The binder covers a face of the divalent-cation tolerance protein CutA, from a Planctomycetales bacterium, formed by two helices and nearby loops. Leucine and alanine side chains offer a nonpolar patch there, bordered by glutamines and acidic residues.

The target sequence is: MTEFIELTTTTASEQEARELAQLLVDQRLAACVHISGPIRSIYRWQGELCDAVEFHCSIKSLAAHAAQLMQLIRQAHSYDTPQIIVIPVTDCDPSYAQWWREQVAPDDSR

The binder is a nanobody, which starts as: QVQLQESGGGLVQPGGSLRLSCAASGTILALYIFGWYRQAPGKERELVASILRKGKTIYAESVEGRFTISRDNVKNTLYLQMNSLKPEDTAMYYCRDLSGQSWGQGTQVTVSS

This is the structural model for those sequences.
């Protein structure tokens, strides 16, 4: 089990991505959220071929937070079935890892 | 443009209760994520409570069980019911639209005997 994860999701607008990013960082459940977009998403949903513009969120967090993150994102998300993928981080720069831990540590140490 | 106006703060004894209100204009509370933050002197602003798009509520550990966030979509108003208040709850309280950078002006809560 790796210590760090990257969790990804997509949103219908940049405004929604910013909401999610702010929430997760304020809750100390993410060290950083990268927002990129617009992206073009092509997929099939309920028998229909869809072609949509979306925004991608790359969320840096801890494996220990994964279940809580997925639950929170589902509750915050405008989609009924949002894409939520957890990717284990197998290694990262030691100085970056130290900063990362500090961002997701309990608040009373600040 | 989004405008947020807090009210309901005041001086209260330990163990007392207050209800904060945030009247919103230029936005619709039910469509976005809003929250209450507080800032005590010499400290950073911290998220106290938030209500998510699908209605789930989130609280800082220090206030869970004592504070309740809610919204009235007809009045477009966000509330924070604060019970069992402690001196440590003394702070300026702000309402915030997490979808952008909009803050209210704040309302002071002071808990002292």
């Amino acid at each position: 089990m790796t210590e760090f994860i990257e969790l990804t999701t997509t949103t219908a607008s940049e405004q929604e991505a910013r909401e999610l990013a702010q929430l997760l960082v304020d809750q100390r459940l993410a060290a950083c959220v990268h927002i990129s977009g617009p992206i073009r998403s092509i997929y099939r949903w309920q028998g229909e071929l869809c072609d949509a513009v979306e925004f991608h969120c790359s969320i840096k967090s801890l494996a220990a937070h994964a279940a809580q993150l997925m639950q929170l994102i589902r509750q915050a998300h405008s989609y009924d079935t949002p894409q939520i993928i957890v990717i284990p981080v197998t290694d990262c720069d030691p100085s970056y890892a130290q900063w990362w831990r500090e961002q997701v540590a309990p608040d009373d140490s600040r | 443009q989004v405008q947020l106006q807090e009210s309901g703060g005041g001086l209260v004894q330990p163990g007392g209760s207050l209800r904060l209100s945030c009247a919103a204009s230029g936005t619709i509370l039910a469509l976005y994520i809003f929250g209450w933050y507080r800032q005590a002197p010499g400290k950073e602003r911290e998220l106290v409570a938030s209500i998510l798009r699908k209605g789930k509520t989130i609280y800082a550990e220090s206030v869970e069980g004592r504070f309740t966030i809610s919204r009235d979509n007809v009045k477009n108003t966000l509330y924070l019911q604060m019970n069992s208040l402690k001196p440590e709850d003394t702070a300026m309280y702000y309402c915030r639209d997490l979808s952008g950078q909009s803050w209210g002006q704040g309302t002071q809560v002071t808990v002292s005997s």

Nothing here is measured: all structures and effects on binding come from a structure prediction model. Numbering runs sequentially along each chain, without an antibody scheme. Each round mutates the template, meaning the best design so far. Mutated residues always belong to the binder, and the partners they touch belong to the target.

Round 1 changes Arg53 to Phe in CDR2. The arginine forms salt bridges with Glu16 and Glu19, hydrogen-bonds to the Ala76 backbone and rests against Ser78. For this mutation, predicted binding is far lower. The model finds no reliable placement for the binder. Phenylalanine has neither a charge nor a side-chain hydrogen-bond donor, so it probably cannot serve this acidic edge.

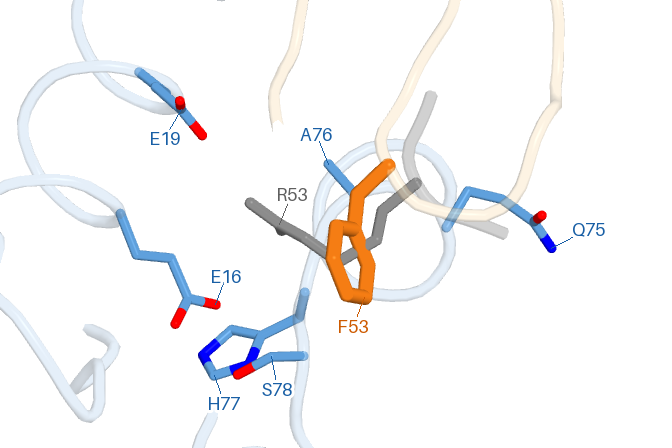
Arg53 to Phe near target Glu16, Glu19, Ala76 and Ser78, with the old side chain gray, the new one orange and target residues blue. Here and below, any dashes link polar atoms that lie close in one sampled model; some don't hold up in repeat predictions, and the text doesn't count them.

Round 2 combines Leu52 to Phe in CDR2 with Arg96 to Ser in CDR3. The leucine lies against Leu23, Leu72, Gln75 and Ala76, while the arginine hydrogen-bonds to Gln22. With both in place, the binder is expected to bind much worse. No dependable complex emerges. A rigid ring may crowd the space between the helices, although the shorter side chain at 96 could also contribute.

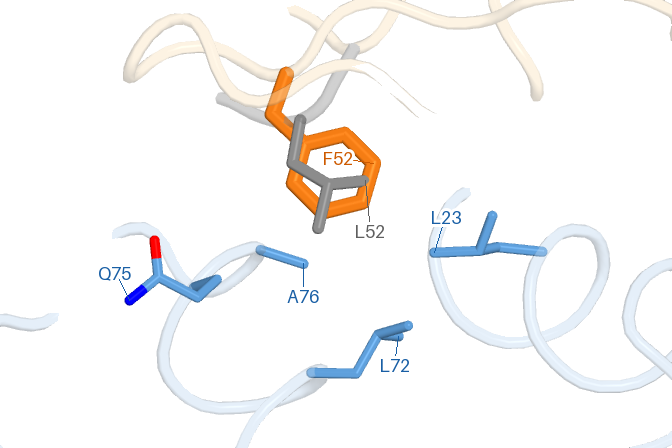
Leu52 to Phe among target Leu23, Leu72, Gln75 and Ala76.

Round 3 changes Leu52 to Val, in that same space, and Lys56 to Leu, where the CDR2 lysine leans on Gln75. Should these be adopted, the model predicts that the target will be held more tightly, and the pair enters the template. Val52 keeps only Gln75 and Ala76, but Leu56 reaches Leu72 as well as Gln75. The binder's Ile33 shifts from Ala76 to Leu23, and its Arg53 loses the Glu16 bridge. The nonpolar patch seems better covered, though neither mutation can be credited alone.

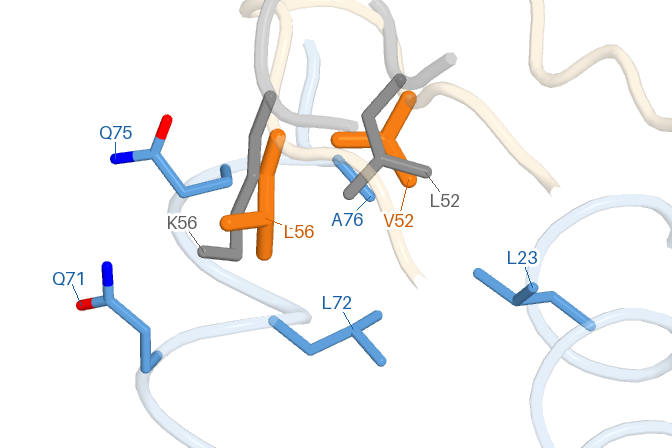
Leu52 to Val and Lys56 to Leu beside target Leu23, Leu72, Gln75 and Ala76.

Round 4 changes Ser99 to Asn in CDR3. The serine hydrogen-bonds to Gln15, bonds through its backbone to Arg18 and touches Glu19. Predicted binding improves on the template, so Asn99 is kept. It still touches Glu19 and now uses its backbone to bond to Gln15. Elsewhere, the binder's Arg96 gains a salt bridge with Asp26, its Tyr59 gains a backbone hydrogen bond to Gln27, and its Asp97 no longer sits close to the like-charged Glu19. The benefit may come from this wider resettling.

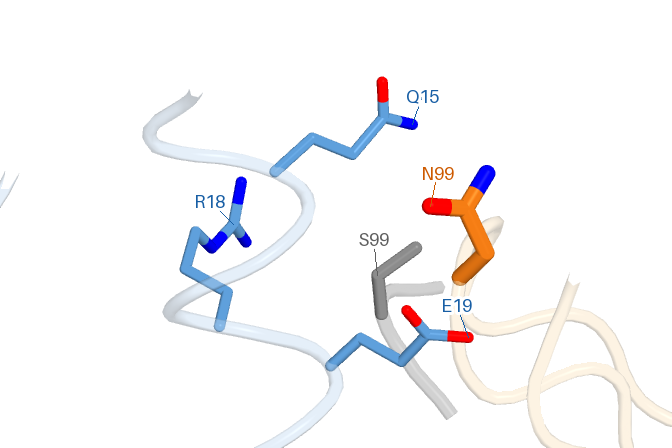
Ser99 to Asn with target Gln15, Arg18 and Glu19.

Round 5 pairs Ile58 to Leu in CDR2 with Arg96 to Leu. The isoleucine contacts Gln27 and Leu72; the arginine lies along Gln22 and bridges to Asp26. In the model, the pair appears to compromise binding and is dropped. Leu58 adds Leu23, but Leu96 has no lasting partner, and the backbone bonds from the binder's Tyr59 and Asn99 disappear. Losing these polar links, including the Asp26 bridge, may outweigh the extra packing.

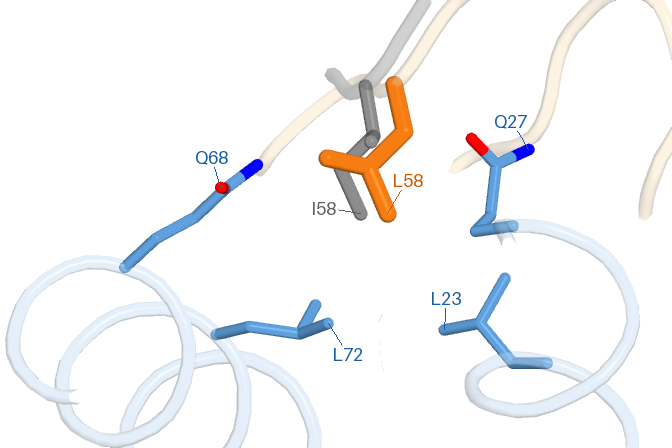
Ile58 to Leu near target Leu23, Gln27 and Leu72.

Round 6 changes Tyr32 to His in CDR1, where the tyrosine only grazes Glu19. With it applied, binding is predicted to be about maintained, and the template stays. Histidine makes similarly faint contact, suggesting that this peripheral position has little direct role.

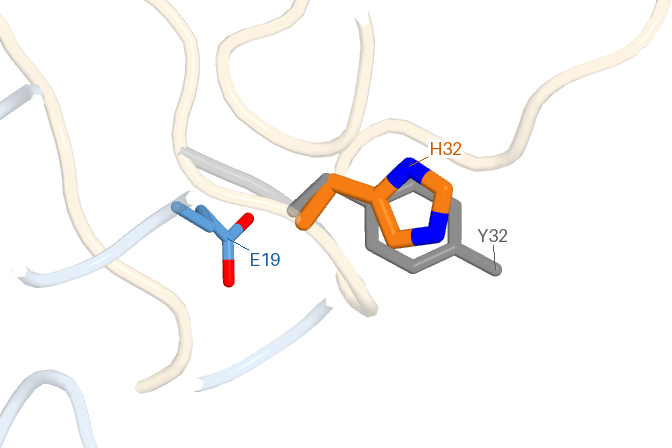
Tyr32 to His next to target Glu19.

Round 7 joins Ile58 to Leu, against Gln27 and Leu72, with Gln101 to Glu, where the CDR3 glutamine brushes Arg18 and Gln22. For this pair, computed binding is much lower. Leu58 again reaches Leu23, but Glu101 only skims Arg18. The binder's Arg96 lets go of Gln22 and Asp26, its Tyr59 loses the Gln27 bond, and its Asp97 approaches Glu19. An added negative charge without a firm partner may unsettle CDR3 on this acidic surface.

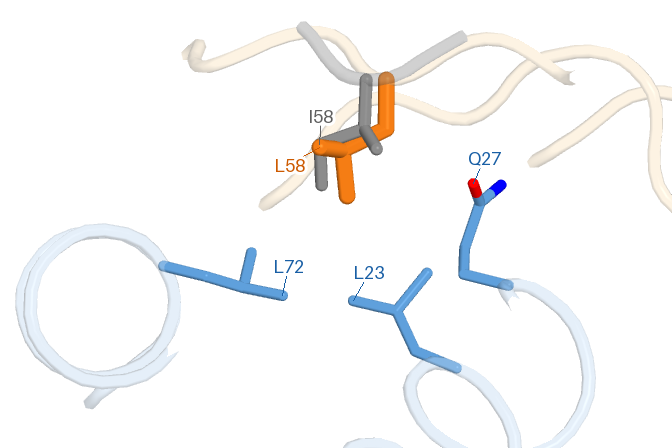
Ile58 to Leu with target Leu23, Gln27 and Leu72.

Round 8 changes Arg53 to Tyr and Tyr59 to Phe, both in CDR2. In this template the arginine rests on Ser78, and the tyrosine's backbone bonds to Gln27. With these in place, the binder is expected to bind far worse, and its position becomes uncertain. Phenylalanine could still make a backbone bond, so the ring at 53 is the likelier cause, in line with round 1.

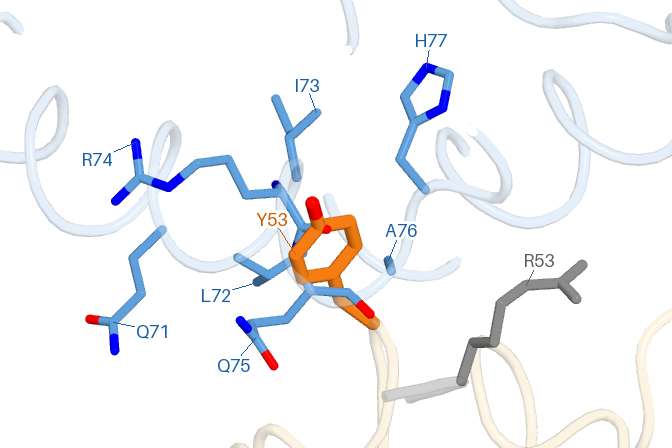
Arg53 to Tyr near target Arg74, Gln75, Ala76 and His77, with the variant laid onto the earlier design's pose.

Round 9 makes the mutations Tyr32 to Phe, Arg53 to Leu, Tyr59 to Phe and Leu98 to Thr. The first three original residues meet Glu19 (faintly), Ser78 and Gln27 respectively, while Leu98 in CDR3 covers Gln22 and Leu23. Should all be adopted, the predicted hold on the target will be much weaker. The model cannot settle on a complex. Removing the charge at 53 and shrinking the nonpolar side chain at 98 are both plausible causes.

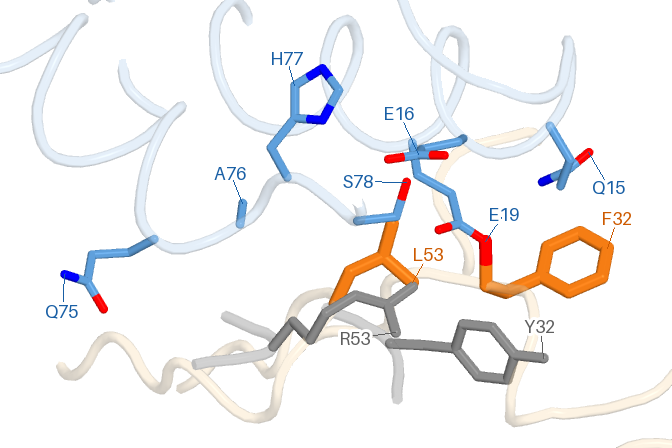
Arg53 to Leu and Tyr32 to Phe near target Gln15, Glu16, Glu19 and Ser78.

Round 10 tries Arg53 to Leu, Ile58 to Thr, Arg96 to Tyr and Leu98 to Glu. These replace contacts with Ser78, with Gln27 and Leu72, with Gln22 and Asp26, and with Gln22 and Leu23, respectively. Predicted binding is greatly weakened relative to the template, with no trustworthy docking. Together the mutations remove positive charge and bring polar groups to the leucine patch, which probably suits neither part of the surface.

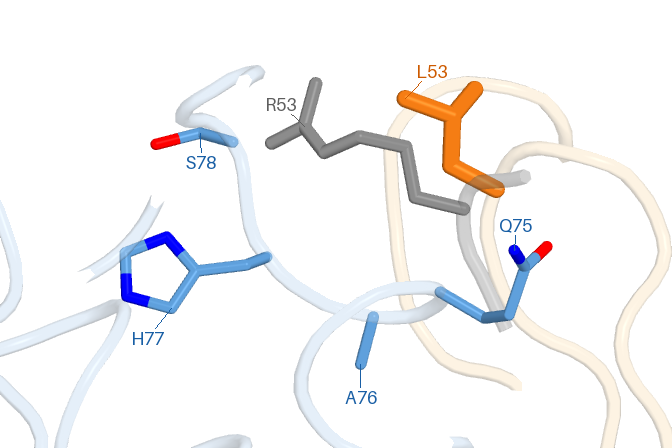
Arg53 to Leu near target Gln75, Ala76, His77 and Ser78, with the variant superimposed on the earlier design's pose.

Round 11 combines Arg53 to Leu, beside Ser78, with Tyr59 to Ser, at the backbone bond to Gln27. The pair appears to compromise modelled binding severely. Leu53 only brushes Glu19, Gln75, Ala76 and Ser78, and Ser59 scarcely meets Gln27. The binder's Arg96 also loses its partners, and its Asn99 the Gln15 bond. Weaker anchoring in CDR2 may loosen the whole interface.

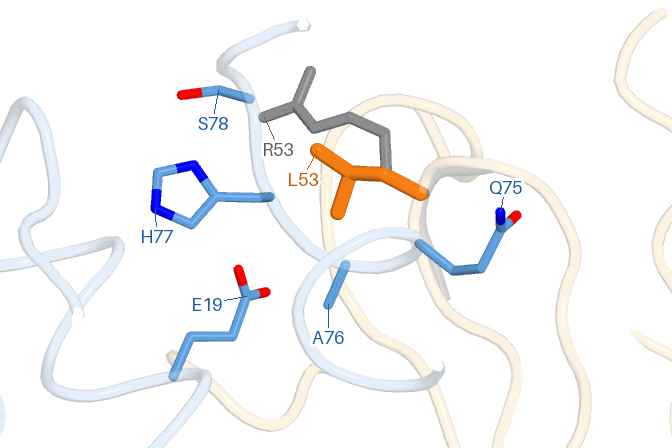
Arg53 to Leu with target Glu19, Gln75, Ala76 and Ser78.

Round 12 brings together Ala30 to Ser, Tyr32 to His, Ile58 to Leu and Gln101 to Glu. Ala30 in CDR1 has no stable partner, Tyr32 grazes Glu19, Ile58 touches Gln27 and Leu72, and Gln101 brushes Arg18 and Gln22. With these applied, predicted binding is enhanced, and all four join the template. Leu58 adds Leu23, and Glu101 now forms a salt bridge with Arg18. The binder's Arg53 regains its Glu19 bridge and its bond to the Ala76 backbone, although its Arg96 gives up Asp26.

The same mutations at 58 and 101 fare badly in round 7, so the CDR1 changes seem to alter their effect. Direct contacts do not explain how, since Ser30 stays clear of the target and His32 hardly reaches it.

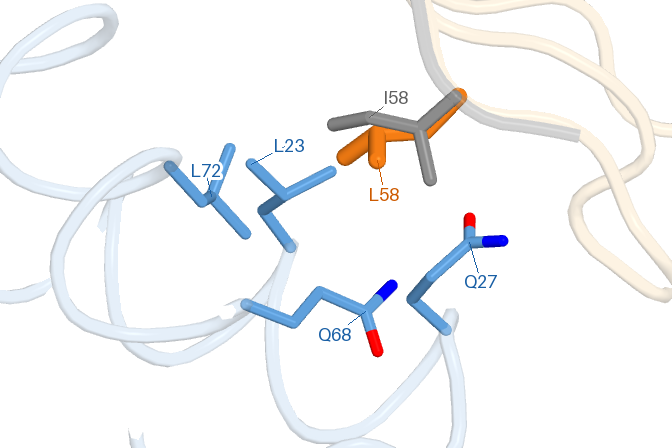
Ile58 to Leu beside target Leu23, Gln27, Gln68 and Leu72.

Round 13 introduces Ile33 to Tyr, Lys54 to Thr, Leu98 to His and Glu101 to Trp. Ile33 in CDR1 touches Leu23 and bonds through its backbone to Glu19. Lys54 in CDR2 hydrogen-bonds to the backbone of Arg74, Gln75, His77 and Tyr79. Leu98 covers Gln22 and Leu23, and Glu101 pairs with Arg18. For this set, predicted binding is far lower, and no convincing complex forms. Threonine is probably too short to replace lysine at the helix end, and rings may fit poorly over Leu23, but the effects cannot be separated.

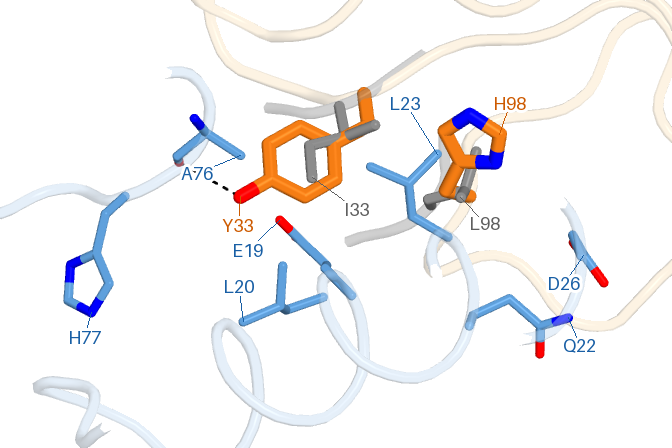
Ile33 to Tyr and Leu98 to His near target Glu19, Gln22, Leu23 and Ala76.

Round 14 changes Arg96 to Leu and Gly100 to Ser in CDR3. The arginine now touches only Gln22, and the glycine has no regular partner. With both in place, the binder is expected to bind about the same, so the template is unchanged. Leu96 makes no persistent contact, and Ser100 just reaches Gln15. Unlike in round 5, there is no Asp26 bridge to lose, which may explain the tolerance.

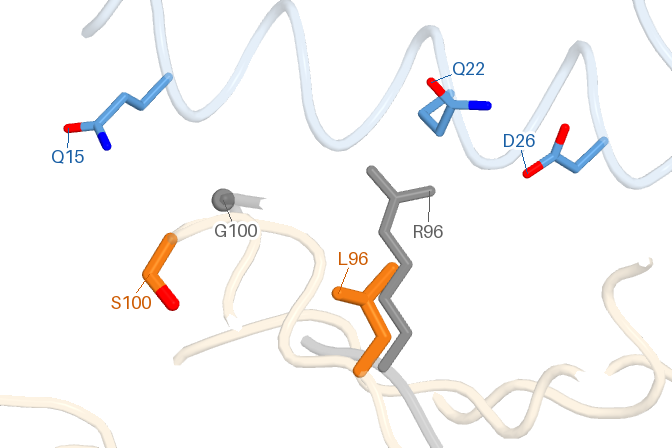
Arg96 to Leu and Gly100 to Ser with target Gln15, Gln22 and Asp26.

Round 15 tests Ile33 to Met, Leu56 to Met, Arg96 to Trp and Asn99 to Leu. The original residues touch Glu19 and Leu23, Leu72 and Gln75, Gln22, and Glu19, respectively. Should these be adopted, the target is predicted to be held far more weakly. Met33 adds Ala76, Met56 adds Gln71 and Leu99 adds Gln15, while Trp96 only skims Gln22. However, the binder's framework Tyr37 stops pressing against Asp26, and its Tyr59 loses the Gln27 bond. Longer or bulkier side chains may gain local contact by displacing the rest of the binder.

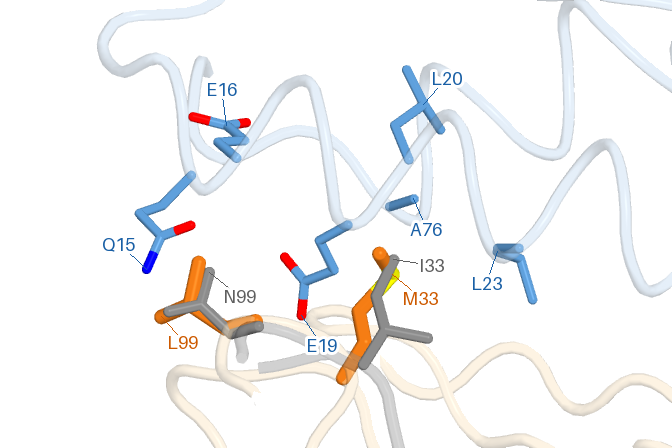
Ile33 to Met and Asn99 to Leu near target Gln15, Glu19, Leu23 and Ala76.

Round 16 makes the mutations Ser50 to Asp, Val52 to Leu, Leu98 to Arg and Asn99 to Ser. Ser50 in CDR2 lightly touches Leu23 and Gln27, Val52 meets Gln75 and Ala76, Leu98 covers Gln22 and Leu23, and Asn99 meets Glu19. Predicted binding falls far below that of the template. Asp50 hydrogen-bonds to Gln27, Arg98 bridges to Asp26 and Ser99 bonds to Gln15. Yet both new charges lie against Leu23, which Leu52 also reaches and the binder's Ile33 leaves. Burying charges on a nonpolar side chain may cost more than the new bonds repay.

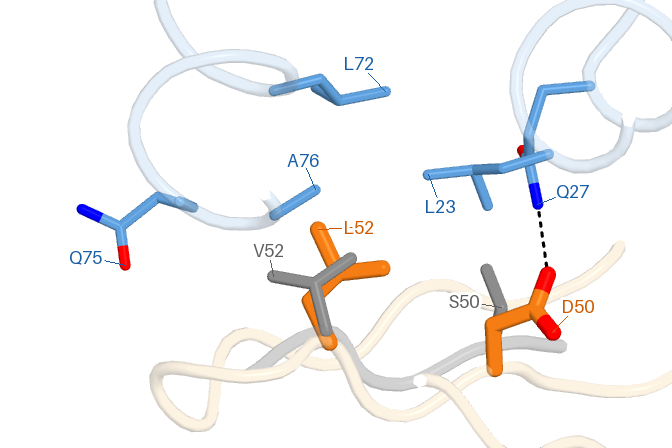
Val52 to Leu and Ser50 to Asp with target Leu23, Gln27, Gln75 and Ala76.

Round 17 changes Ser50 to Tyr, Val52 to Thr, Leu58 to Glu and Arg96 to Ile. Ser50 grazes Leu23 and Gln27, Val52 meets Gln75 and Ala76, Leu58 spans Leu23, Gln27 and Leu72, and Arg96 touches Gln22. In the model, the set appears to damage binding badly, leaving the binder without a clear placement. Polar groups at 52 and 58 probably mismatch the nonpolar patch, and tyrosine may be too large at 50.

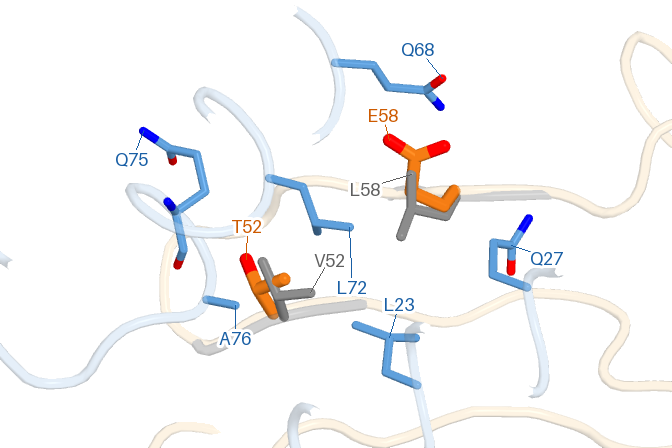
Val52 to Thr and Leu58 to Glu near target Leu23, Leu72 and Ala76, with the variant laid onto the earlier design's pose.

Round 18 combines Ser50 to Arg, Tyr59 to Arg, Arg96 to Lys and Glu101 to Ala. These replace the light touch on Leu23 and Gln27, the residue whose backbone bonds to Gln27, the Gln22 contact and the Arg18 bridge. With them applied, predicted binding is sharply reduced, and no reliable complex is found. Positive charge alone does not seem to suit this acidic face: Arg50 would presumably crowd Leu23, and Ala101 cannot pair with Arg18.

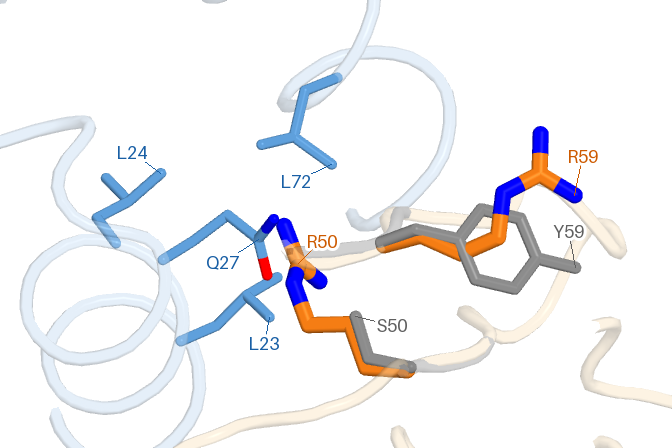
Ser50 to Arg and Tyr59 to Arg near target Leu23, Leu24, Gln27 and Leu72, with the variant superimposed on the earlier design's pose.

The best design overall is the template from round 12. It carries Ala30 to Ser, Tyr32 to His, Leu52 to Val, Lys56 to Leu, Ile58 to Leu, Ser99 to Asn and Gln101 to Glu. Its interface is modelled with confidence, and its predicted binding is far better than that of the starting design.

Its sequence is: QVQLQESGGGLVQPGGSLRLSCAASGTILSLHIFGWYRQAPGKERELVASIVRKGLTLYAESVEGRFTISRDNVKNTLYLQMNSLKPEDTAMYYCRDLNGESWGQGTQVTVSS

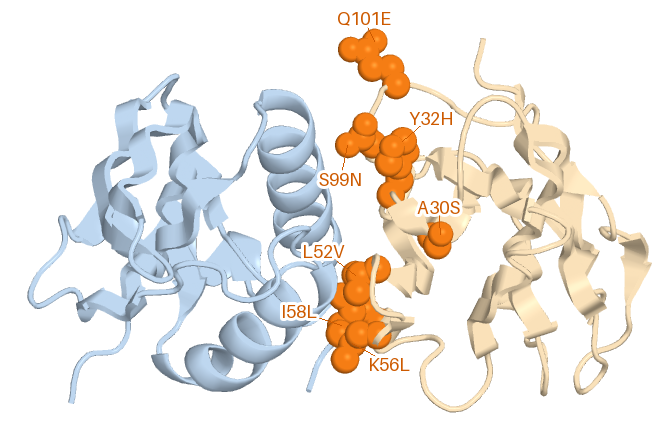
The whole final complex, with the target pale blue, the binder pale orange and side chains that differ from the start as orange spheres.

Against this target, the predictions favor a nonpolar center with carefully placed polar groups around it. Modest aliphatic side chains at binder positions 33, 52, 56, 58 and 98 cover the target's Leu23, Leu72 and Ala76, with a small serine alongside at 50. At the rim, the binder's Arg53 pairs with Glu19 and its Lys54 bonds to the backbone where the helix ends. Every design lacking Arg53 is predicted to bind far worse, whereas Lys54 is never tested alone. The binder's Tyr37 and the backbone of its Tyr59 hold Asp26 and Gln27. Asparagine is favored over serine at 99, glutamate at 101 appears useful only where it reaches the target's Arg18, and positions 32 and 96 allow some latitude.

The predictions discourage uncharged replacements at 53, bulky rings or charges over the leucine patch, and new local contacts gained at the expense of established ones. Since most of these lessons come from combined mutations, each is best read in the context of its template.